Mutations in a minibinder designed against a Pseudomonas DUF4253 domain-containing protein

A site made of exposed strand edges and greasy side chains poses a double problem: a partner must satisfy backbone hydrogen-bonding groups while fitting the nonpolar surface between them. The target here, a DUF4253 domain-containing protein from Pseudomonas, presents such a site to a 64-residue minibinder. All structures and binding effects below are computed, not measured.

Target sequence: MESPICLRNFTRMVAGTSFEDACAHGLTLDEQALQEWIGYQNNPISLLEQPLSALLVPVQQSCQALAAFPNGYFTSDLDPAKNFAVARHFSEVHGYELMGVGASYIGFVRAEPPDISHANVVAKDFCALYNTSDEDLQTRISAVAQAISGRTHLWLRYVE

Starting binder sequence: NDDESLLEKLKKARELYRKENGSRPIFFVFDDAEDVQLPFSSDNFVKITKDMTVKEIFEALLKL

Folding the sequences together gives this model.
């Protein structure tokens, strides 16, 4: 079991780790997992049906709160630096602030819901993160953009 | 009793908290909080349910 990453080390790792590094890792999202994700985008309450907890994390940026979760959550998936890079990328580029984490998903909120044009831009990054084949790319971009458009929330699966 | 989505209520309550308490991040654990291990001391979690109003969530956050 890897030791917890201190916040200083986390900050340094994110400075050297890009969204493109996370995409190169090559998470896969098979069709069943994609449909599950679409379901949660359409019905966000279904993901939040369990009581949830709020906590205060002594960090300056919400994405830095990921340092609070042991490497065990991420040992078989994106490593902590890549997850942090993903969260920061979606915040800085697309306006989705990291808000929380669940068992399989990290969750973001945006101040304004994106329209379909902006949702397509987000969907391209989604498909790049989840190693979408060239054959499926345009169909998946369209489906993902539809699930994002008009909504202030975004879920990103971080497990396989 | 979910006519305003829980996510919108969490967003609003978090914004209210930030106005009074600065930029300290409030972070939510959606489920499986039992397995959370933190590198910082945080013995205080506040439970939030989908039936709570924005005001009730905000008042709960103030206890942190």
């Amino acid at each position: 079991m890897e030791s917890p990453i201190c916040l200083r080390n986390f900050t340094r790792m994110v400075a050297g780790t890009s969204f493109e590094d996370a995409c190169a890792h090559g998470l896969t999202l098979d069709e069943q997992a994609l449909q599950e994700w679409i379901g949660y985008q359409n019905n966000p309450i279904s993901l939040l049906e369990q009581p949830l907890s709020a906590l205060l994390v002594p960090v300056q940026q919400s994405c830095q709160a990921l340092a609070a979760f042991p490497n065990g959550y991420f040992t078989s998936d994106l490593d902590p630096a890549k997850n942090f890079a993903v969260a920061r990328h979606f915040s800085e580029v697309h306006g989705y602030e990291l808000m929380g984490v669940g068992a399989s998903y990290i969750g973001f909120v945006r101040a304004e819901p994106p329209d379909i044009s902006h949702a397509n831009v987000v969907a391209k990054d989604f498909c790049a993160l989840y190693n979408t084949s060239d054959e499926d790319l345009q169909t998946r971009i369209s489906a993902v953009a539809q699930a994002i458009s008009g909504r202030t929330h975004l879920w990103l699966r971080y497990v396989e | 009793n979910d006519d305003e989505s829980l996510l919108e209520k969490l967003k609003k309550a978090r914004e209210l908290y930030r106005k009074e308490n600065g930029s300290r991040p409030i972070f939510f654990v959606f489920d499986d909080a039992e397995d959370v291990q933190l590198p910082f001391s945080s013995d205080n979690f506040v439970k939030i349910t989908k039936d709570m109003t924005v005001k009730e969530i905000f008042e709960a956050l103030l206890k942190l």

In the starting model, the binder's first strand runs between the target's S53–V57 and M99–V101 segments, with its first helix alongside. Each mutant is made from the incumbent, the best binder so far, and compared with it.

S41M, in the binder's second helix, increases predicted affinity. Neither serine nor methionine touches the target steadily here, so direct contacts do not explain the gain. The mutant becomes the incumbent.

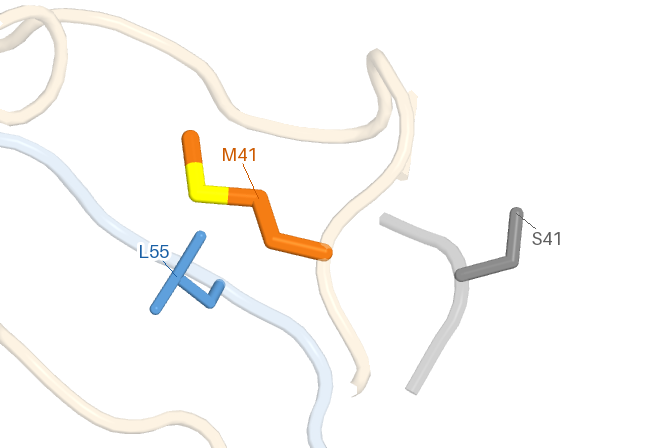
Binder mutation S41M near target L55, with the old binder laid onto the new pose, the old side chain gray, the new one orange and target residues blue. Throughout, dashed lines are the polar contacts of just the one model drawn; the text follows the consensus of the predictions, so the two can differ.

I26N+A33Q ranks lower and is discarded. In the binder's first strand, I26 grazes target A54, L55, L56 and M99, whereas asparagine packs against L56 alone. At loop position 33, glutamine loses alanine's faint contact with target S53. A polar amide may suit the greasy surroundings of position 26 poorly, but the two mutations are not separated.

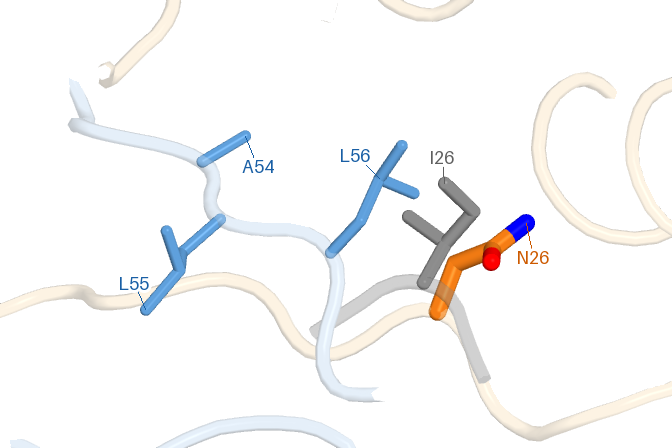
I26N beside target A54, L55 and L56.

With R14K, predicted binding is reduced. From the binder's first helix, arginine forms a salt bridge with target E97, hydrogen-bonds to the L98 backbone and lies against M99. Lysine only brushes E97, and binder R18 loses its own bridge to that residue. Positive charge alone seems insufficient, probably because arginine's longer reach and broad guanidinium group serve several partners at once.

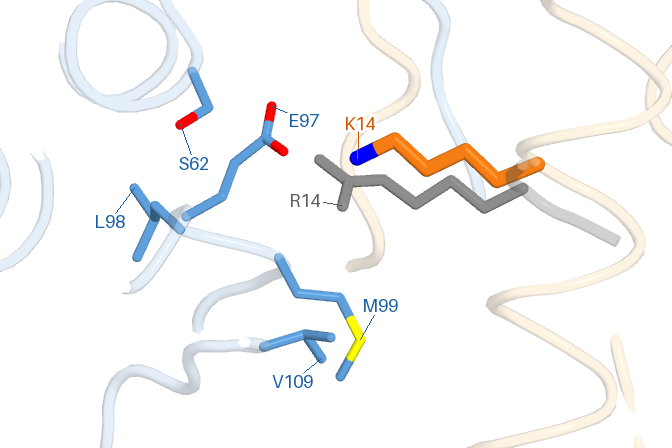
R14K among target S62, E97, L98, M99 and V109.

I26W+F30L is inferior by the score. Binder F30, just past the first strand, sits in a pocket formed by target L47, L48, M99–G102, G107 and W155. Leucine keeps only V101 of these and turns to S53 and F69, while tryptophan at 26 engages target V57, V59–S62 and E97. The new partners suggest that the strand has slipped, and that the added contacts do not make up for the vacated pocket.

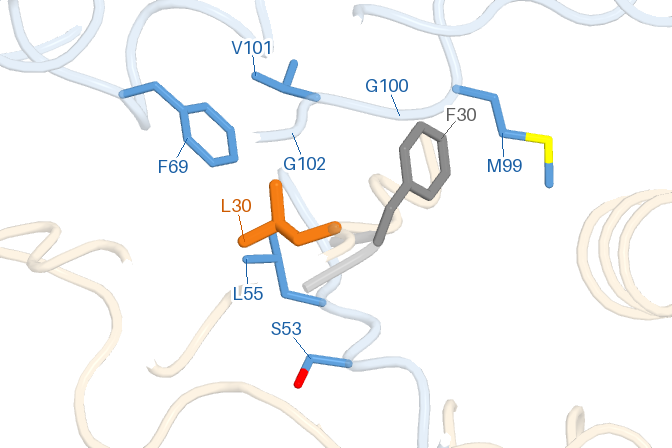
F30L with target S53, L55, F69 and M99–G102.

For K11L+L38Y, the predicted effect is strongly negative. Leucine at 11, in the first helix, preserves lysine's packing on target V109 but cannot supply its hydrogen bond to T152. In the second helix, tyrosine at 38 touches target F69 and P70 instead of A68 and F69. Binder R14 also loses its hold on target L98 and M99. Either the missing polar group or the added bulk could be responsible.

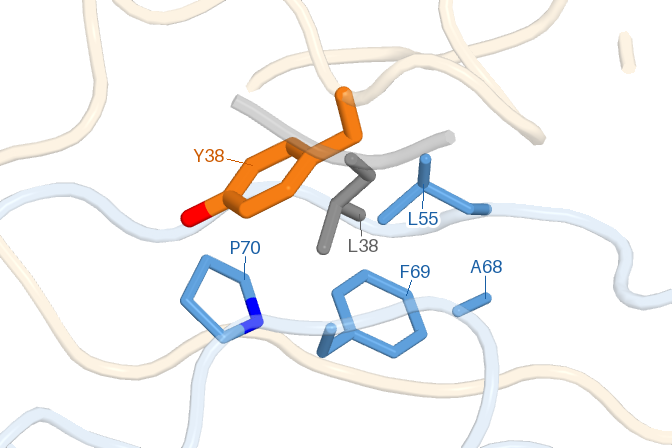
L38Y near target L55, A68, F69 and P70.

Predicted affinity decreases sharply with R14N+L64M. Short, neutral asparagine gives up arginine's bonds to target E97 and L98 and scarcely reaches M99. At the binder's C terminus, methionine retains target L56 but loses L55. As with lysine at 14, binder R18 also loses its salt bridge, which points to the missing arginine, although L64M may contribute.

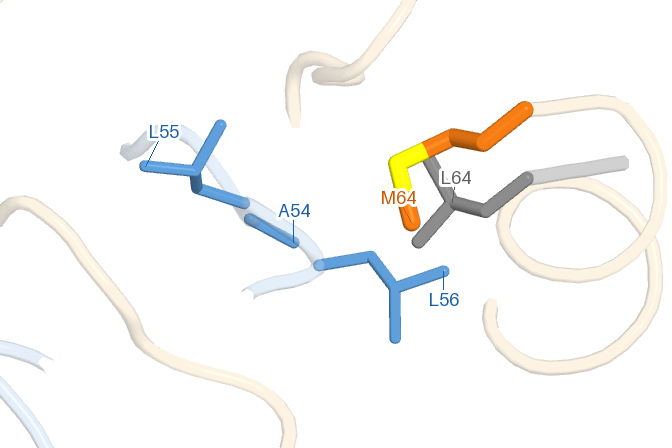
L64M beside target A54, L55 and L56.

F27S+D31N ranks below the incumbent. Binder F27 anchors the first strand against target V57, A65, F69 and L98–V101. Serine is too small to cover that hydrophobic surface, and its backbone pairs with target V57 instead of L55. In the following loop, asparagine removes a like-charge approach to target E49, but loses aspartate's hydrogen bond to the A103 backbone and pairs with S53. Again the strand appears displaced.

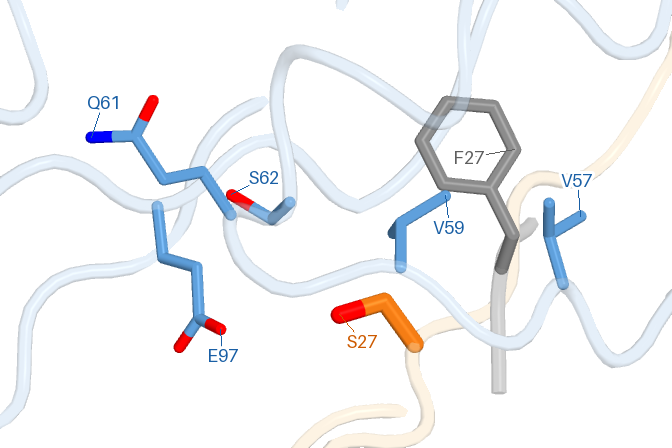
F27S near target V57, V59, Q61, S62 and E97, with the old binder laid onto the new pose.

I26F+F27R greatly reduces predicted binding. The model cannot place this mutant with confidence, so its contacts are unknown. Arginine would bring a charge into the nonpolar site that binder F27 fills, a plausible cost, though the larger side chain at 26 may also interfere.

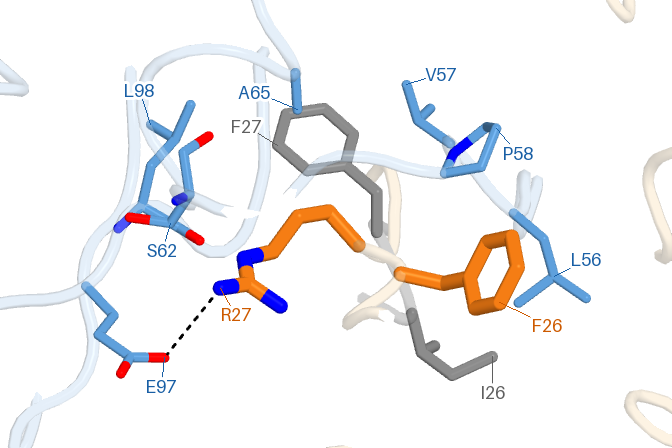
F27R and I26F with target L56–P58, S62, A65, E97 and L98.

V29Y+F30Y ranks far lower. At the end of the first strand, tyrosine at 29 keeps valine's contacts with target S53 and F69 and adds V101. Tyrosine at 30 stays in the pocket and hydrogen-bonds to the target's Y105 backbone, but loses L47, M99 and G107. Binder D31 also lets go of target A103. The enlarged side chains may fit this stretch poorly, despite the new bond.

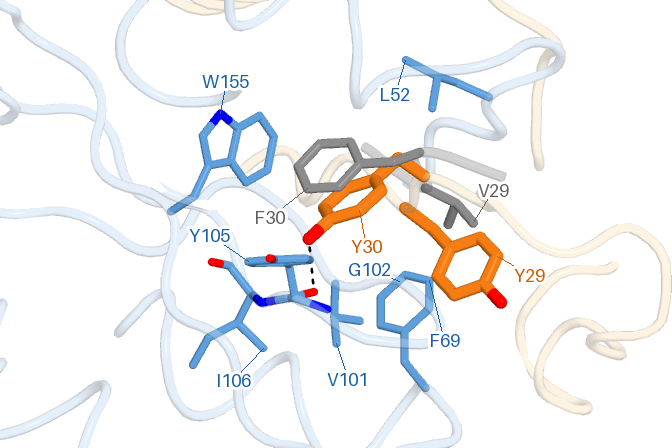
F30Y and V29Y among target L52, F69, V101, G102, Y105, I106 and W155.

Y17R+P39K is superior by the score. Both positions lose contact: arginine in the first helix only skims target L56, where tyrosine packed, and lysine in the second helix leaves target A68. Nearby, however, binder L38, M41 and S42 settle against target S53, F69 and L55, respectively. Removing the rigid proline may let this segment reseat, though neither mutation is tested alone. Both are carried forward.

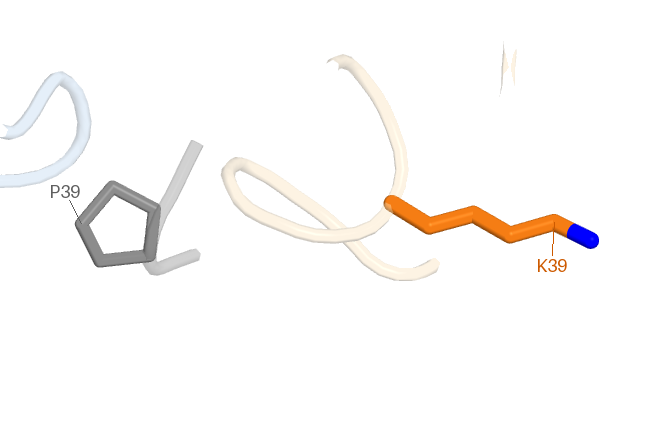
P39K, with the old binder laid onto the new pose and no target residue close enough to be drawn.

With L6V+K11Y, both in the first helix, predicted affinity decreases steeply. Valine still meets target I45 and L48, as leucine does. Tyrosine lies on target M99 and V109 but forfeits lysine's hydrogen bonds to the R110 and A111 backbone, and binder F27 and F30 each lose some packing. Together with the earlier leucine at 11, this suggests a need for lysine's flexible, charged tip, although neither replacement is isolated.

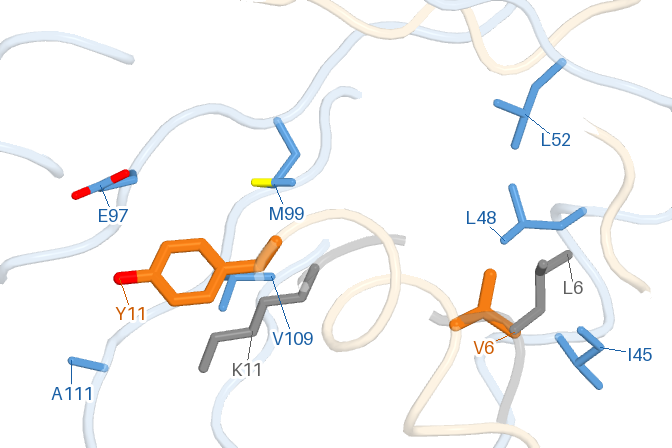
K11Y and L6V with target I45, L48, L52, E97, M99, V109 and A111.

The predicted effect of R18A+R24L is negative. Alanine in the first helix removes a salt bridge to target E97, while leucine in the loop before the first strand reproduces arginine's packing on target L56 and P58. The lost charge pair is the more evident explanation.

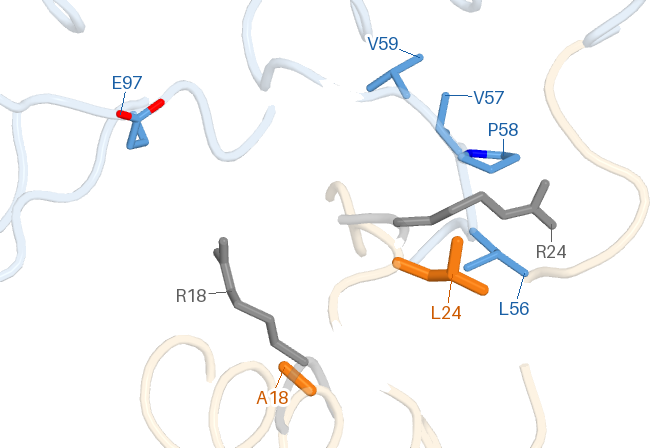
R24L and R18A near target L56–V59 and E97.

P25K+N44G improves predicted binding. At the start of the first strand, proline rests on target V59 and S62. Lysine pairs its backbone with target V57, packs along V59 and Q61 and hydrogen-bonds to the Q60 backbone. In the second strand, asparagine has only glancing contacts, whereas glycine and neighboring binder D43 both pair with the backbone of target L56. Lysine offers the backbone NH that proline lacks, and glycine's flexibility may ease the approach, so either could help extend the sheet. This mutant is the new incumbent.

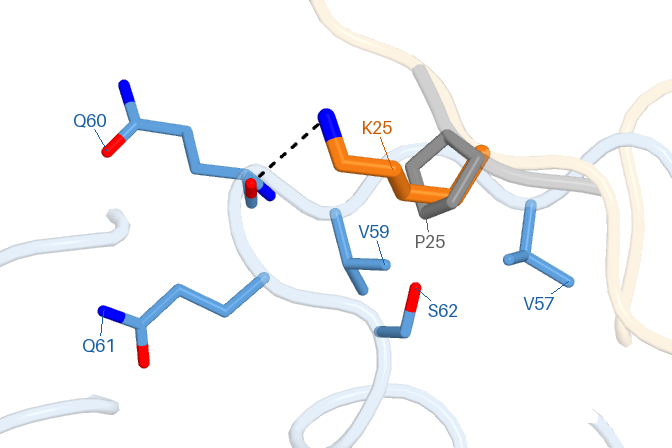
P25K beside target V57 and V59–S62.

V29F+T49L is markedly inferior by the score. In the incumbent, binder V29 pairs with target S53 and packs on L55 and F69, while loop residue T49 just reaches target Q50 and P51. The mutant has no reliable pose from which to assign a cause.

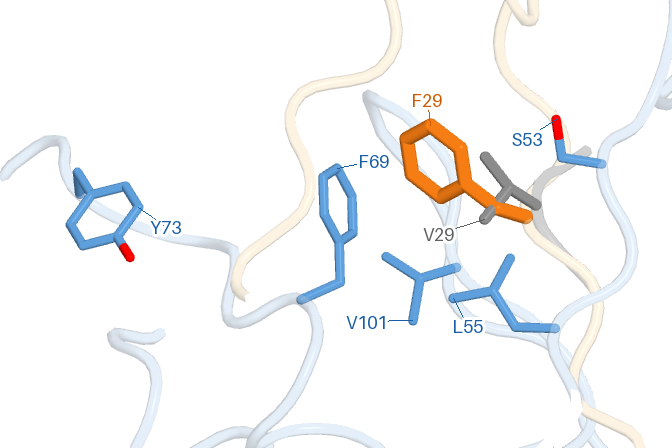
V29F, from the mutant that also carries T49L, near target S53, L55, F69, Y73 and V101.

V29F alone causes a large decrease in predicted affinity. Phenylalanine keeps valine's partners and adds target Y73 and V101, yet binder F30 loses target M99, L38 loses L55, and L7 loses W155. The ring probably takes up too much room and disturbs packing elsewhere, consistent with the tyrosine tried here earlier.

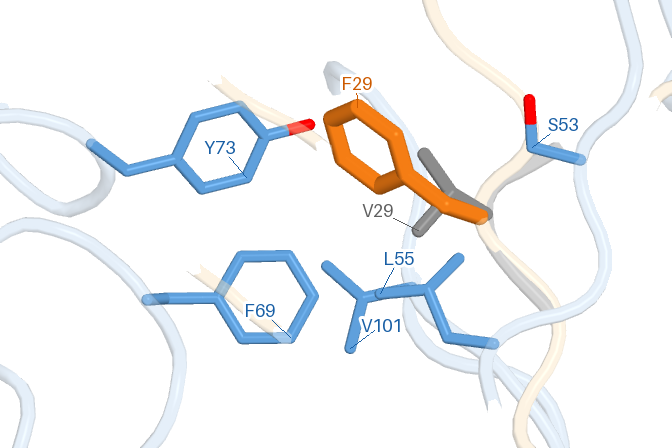
V29F alone among target S53, L55, F69, Y73 and V101.

V29F+V54I also ranks lower than the incumbent. Position 54, in the binder's third helix, makes no stable target contact with either side chain. The ring at 29 again reaches target Y73, while binder R14 and F28 lose packing on target M99. The deficit is smaller than for V29F alone, for reasons the contacts do not reveal.

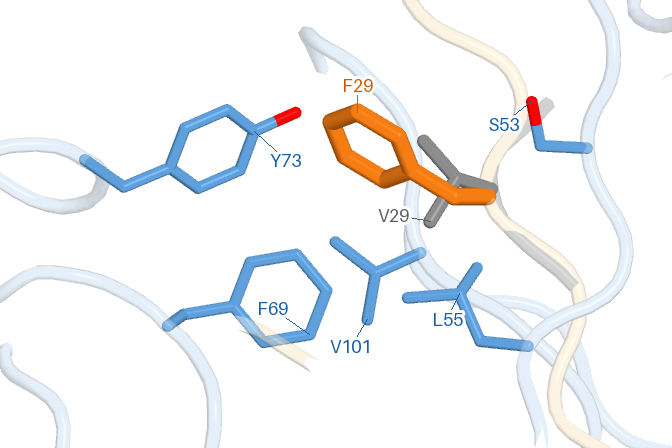
V29F, from the mutant that also carries V54I, with target S53, L55, F69, Y73 and V101.

For V29F+K55E, predicted binding is reduced. The charge reversal lies in the third helix, without steady target contact before or after. Phenylalanine at 29 adds target Y73 as before, and binder L6 and L7 lose target L48 and W155, respectively. Neither third-helix mutation makes the aromatic competitive with valine.

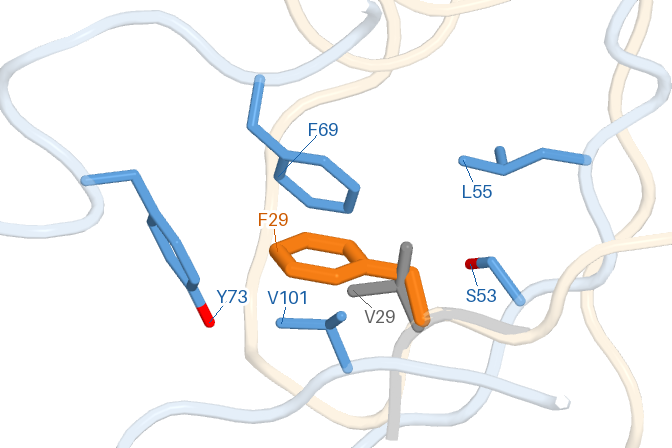
V29F, from the mutant that also carries K55E, beside target S53, L55, F69, Y73 and V101.

D31G has a large negative predicted effect. In the incumbent, this loop aspartate hydrogen-bonds to target Y73 and the A103 backbone and packs on G102. Glycine loses all of these and pairs with the target's P51 backbone instead. Since the asparagine mutant also loses the A103 bond, the carboxylate probably helps fix the loop beside the F30 pocket.

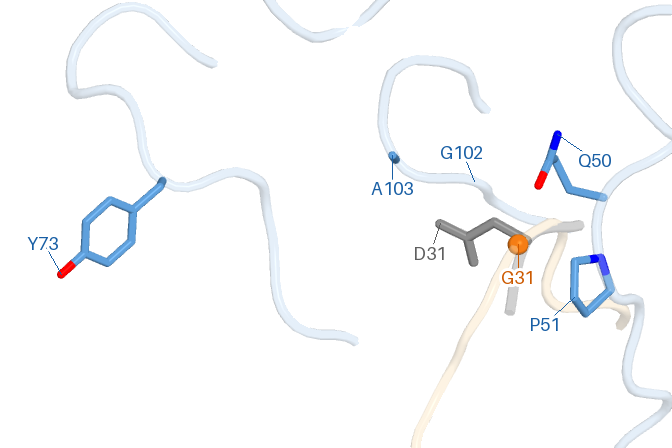
D31G near target Q50, P51, Y73, G102 and A103.

The best design overall is Y17R+P25K+P39K+S41M+N44G, which ranks far above the start and has a confidently predicted interface.

Final binder sequence: NDDESLLEKLKKARELRRKENGSRKIFFVFDDAEDVQLKFMSDGFVKITKDMTVKEIFEALLKL

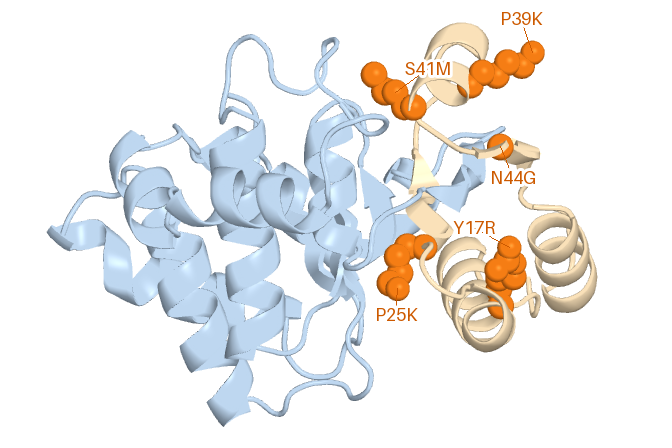
The whole final complex, with the target pale blue, the binder pale orange and side chains that differ from the start shown as orange spheres.

The predictions favor a binder that pairs its strands with target L52–V57 and M99–V101 and keeps phenylalanine at positions 27 and 30, the first against target A65, F69 and L98, the second against L48 and W155. Between them, position 29 suits compact valine, and position 31 suits aspartate directed at target Y73 and A103. On the first helix, they favor arginine at 14 and probably 18, facing target E97, and lysine at 11 near a polar partner.

Around this core, the preferred design has lysine at 25 and glycine at 44, with extended backbone pairing, and lysine at 39 and methionine at 41, with a reseated second helix. Only the methionine's predicted benefit is isolated. The modelled results argue against an aromatic ring at 29, against losing the side chains at 14 and 31, and, less directly, against small, polar or charged replacements for the phenylalanines. Extra contacts at one position do not appear to pay when they unsettle these anchors.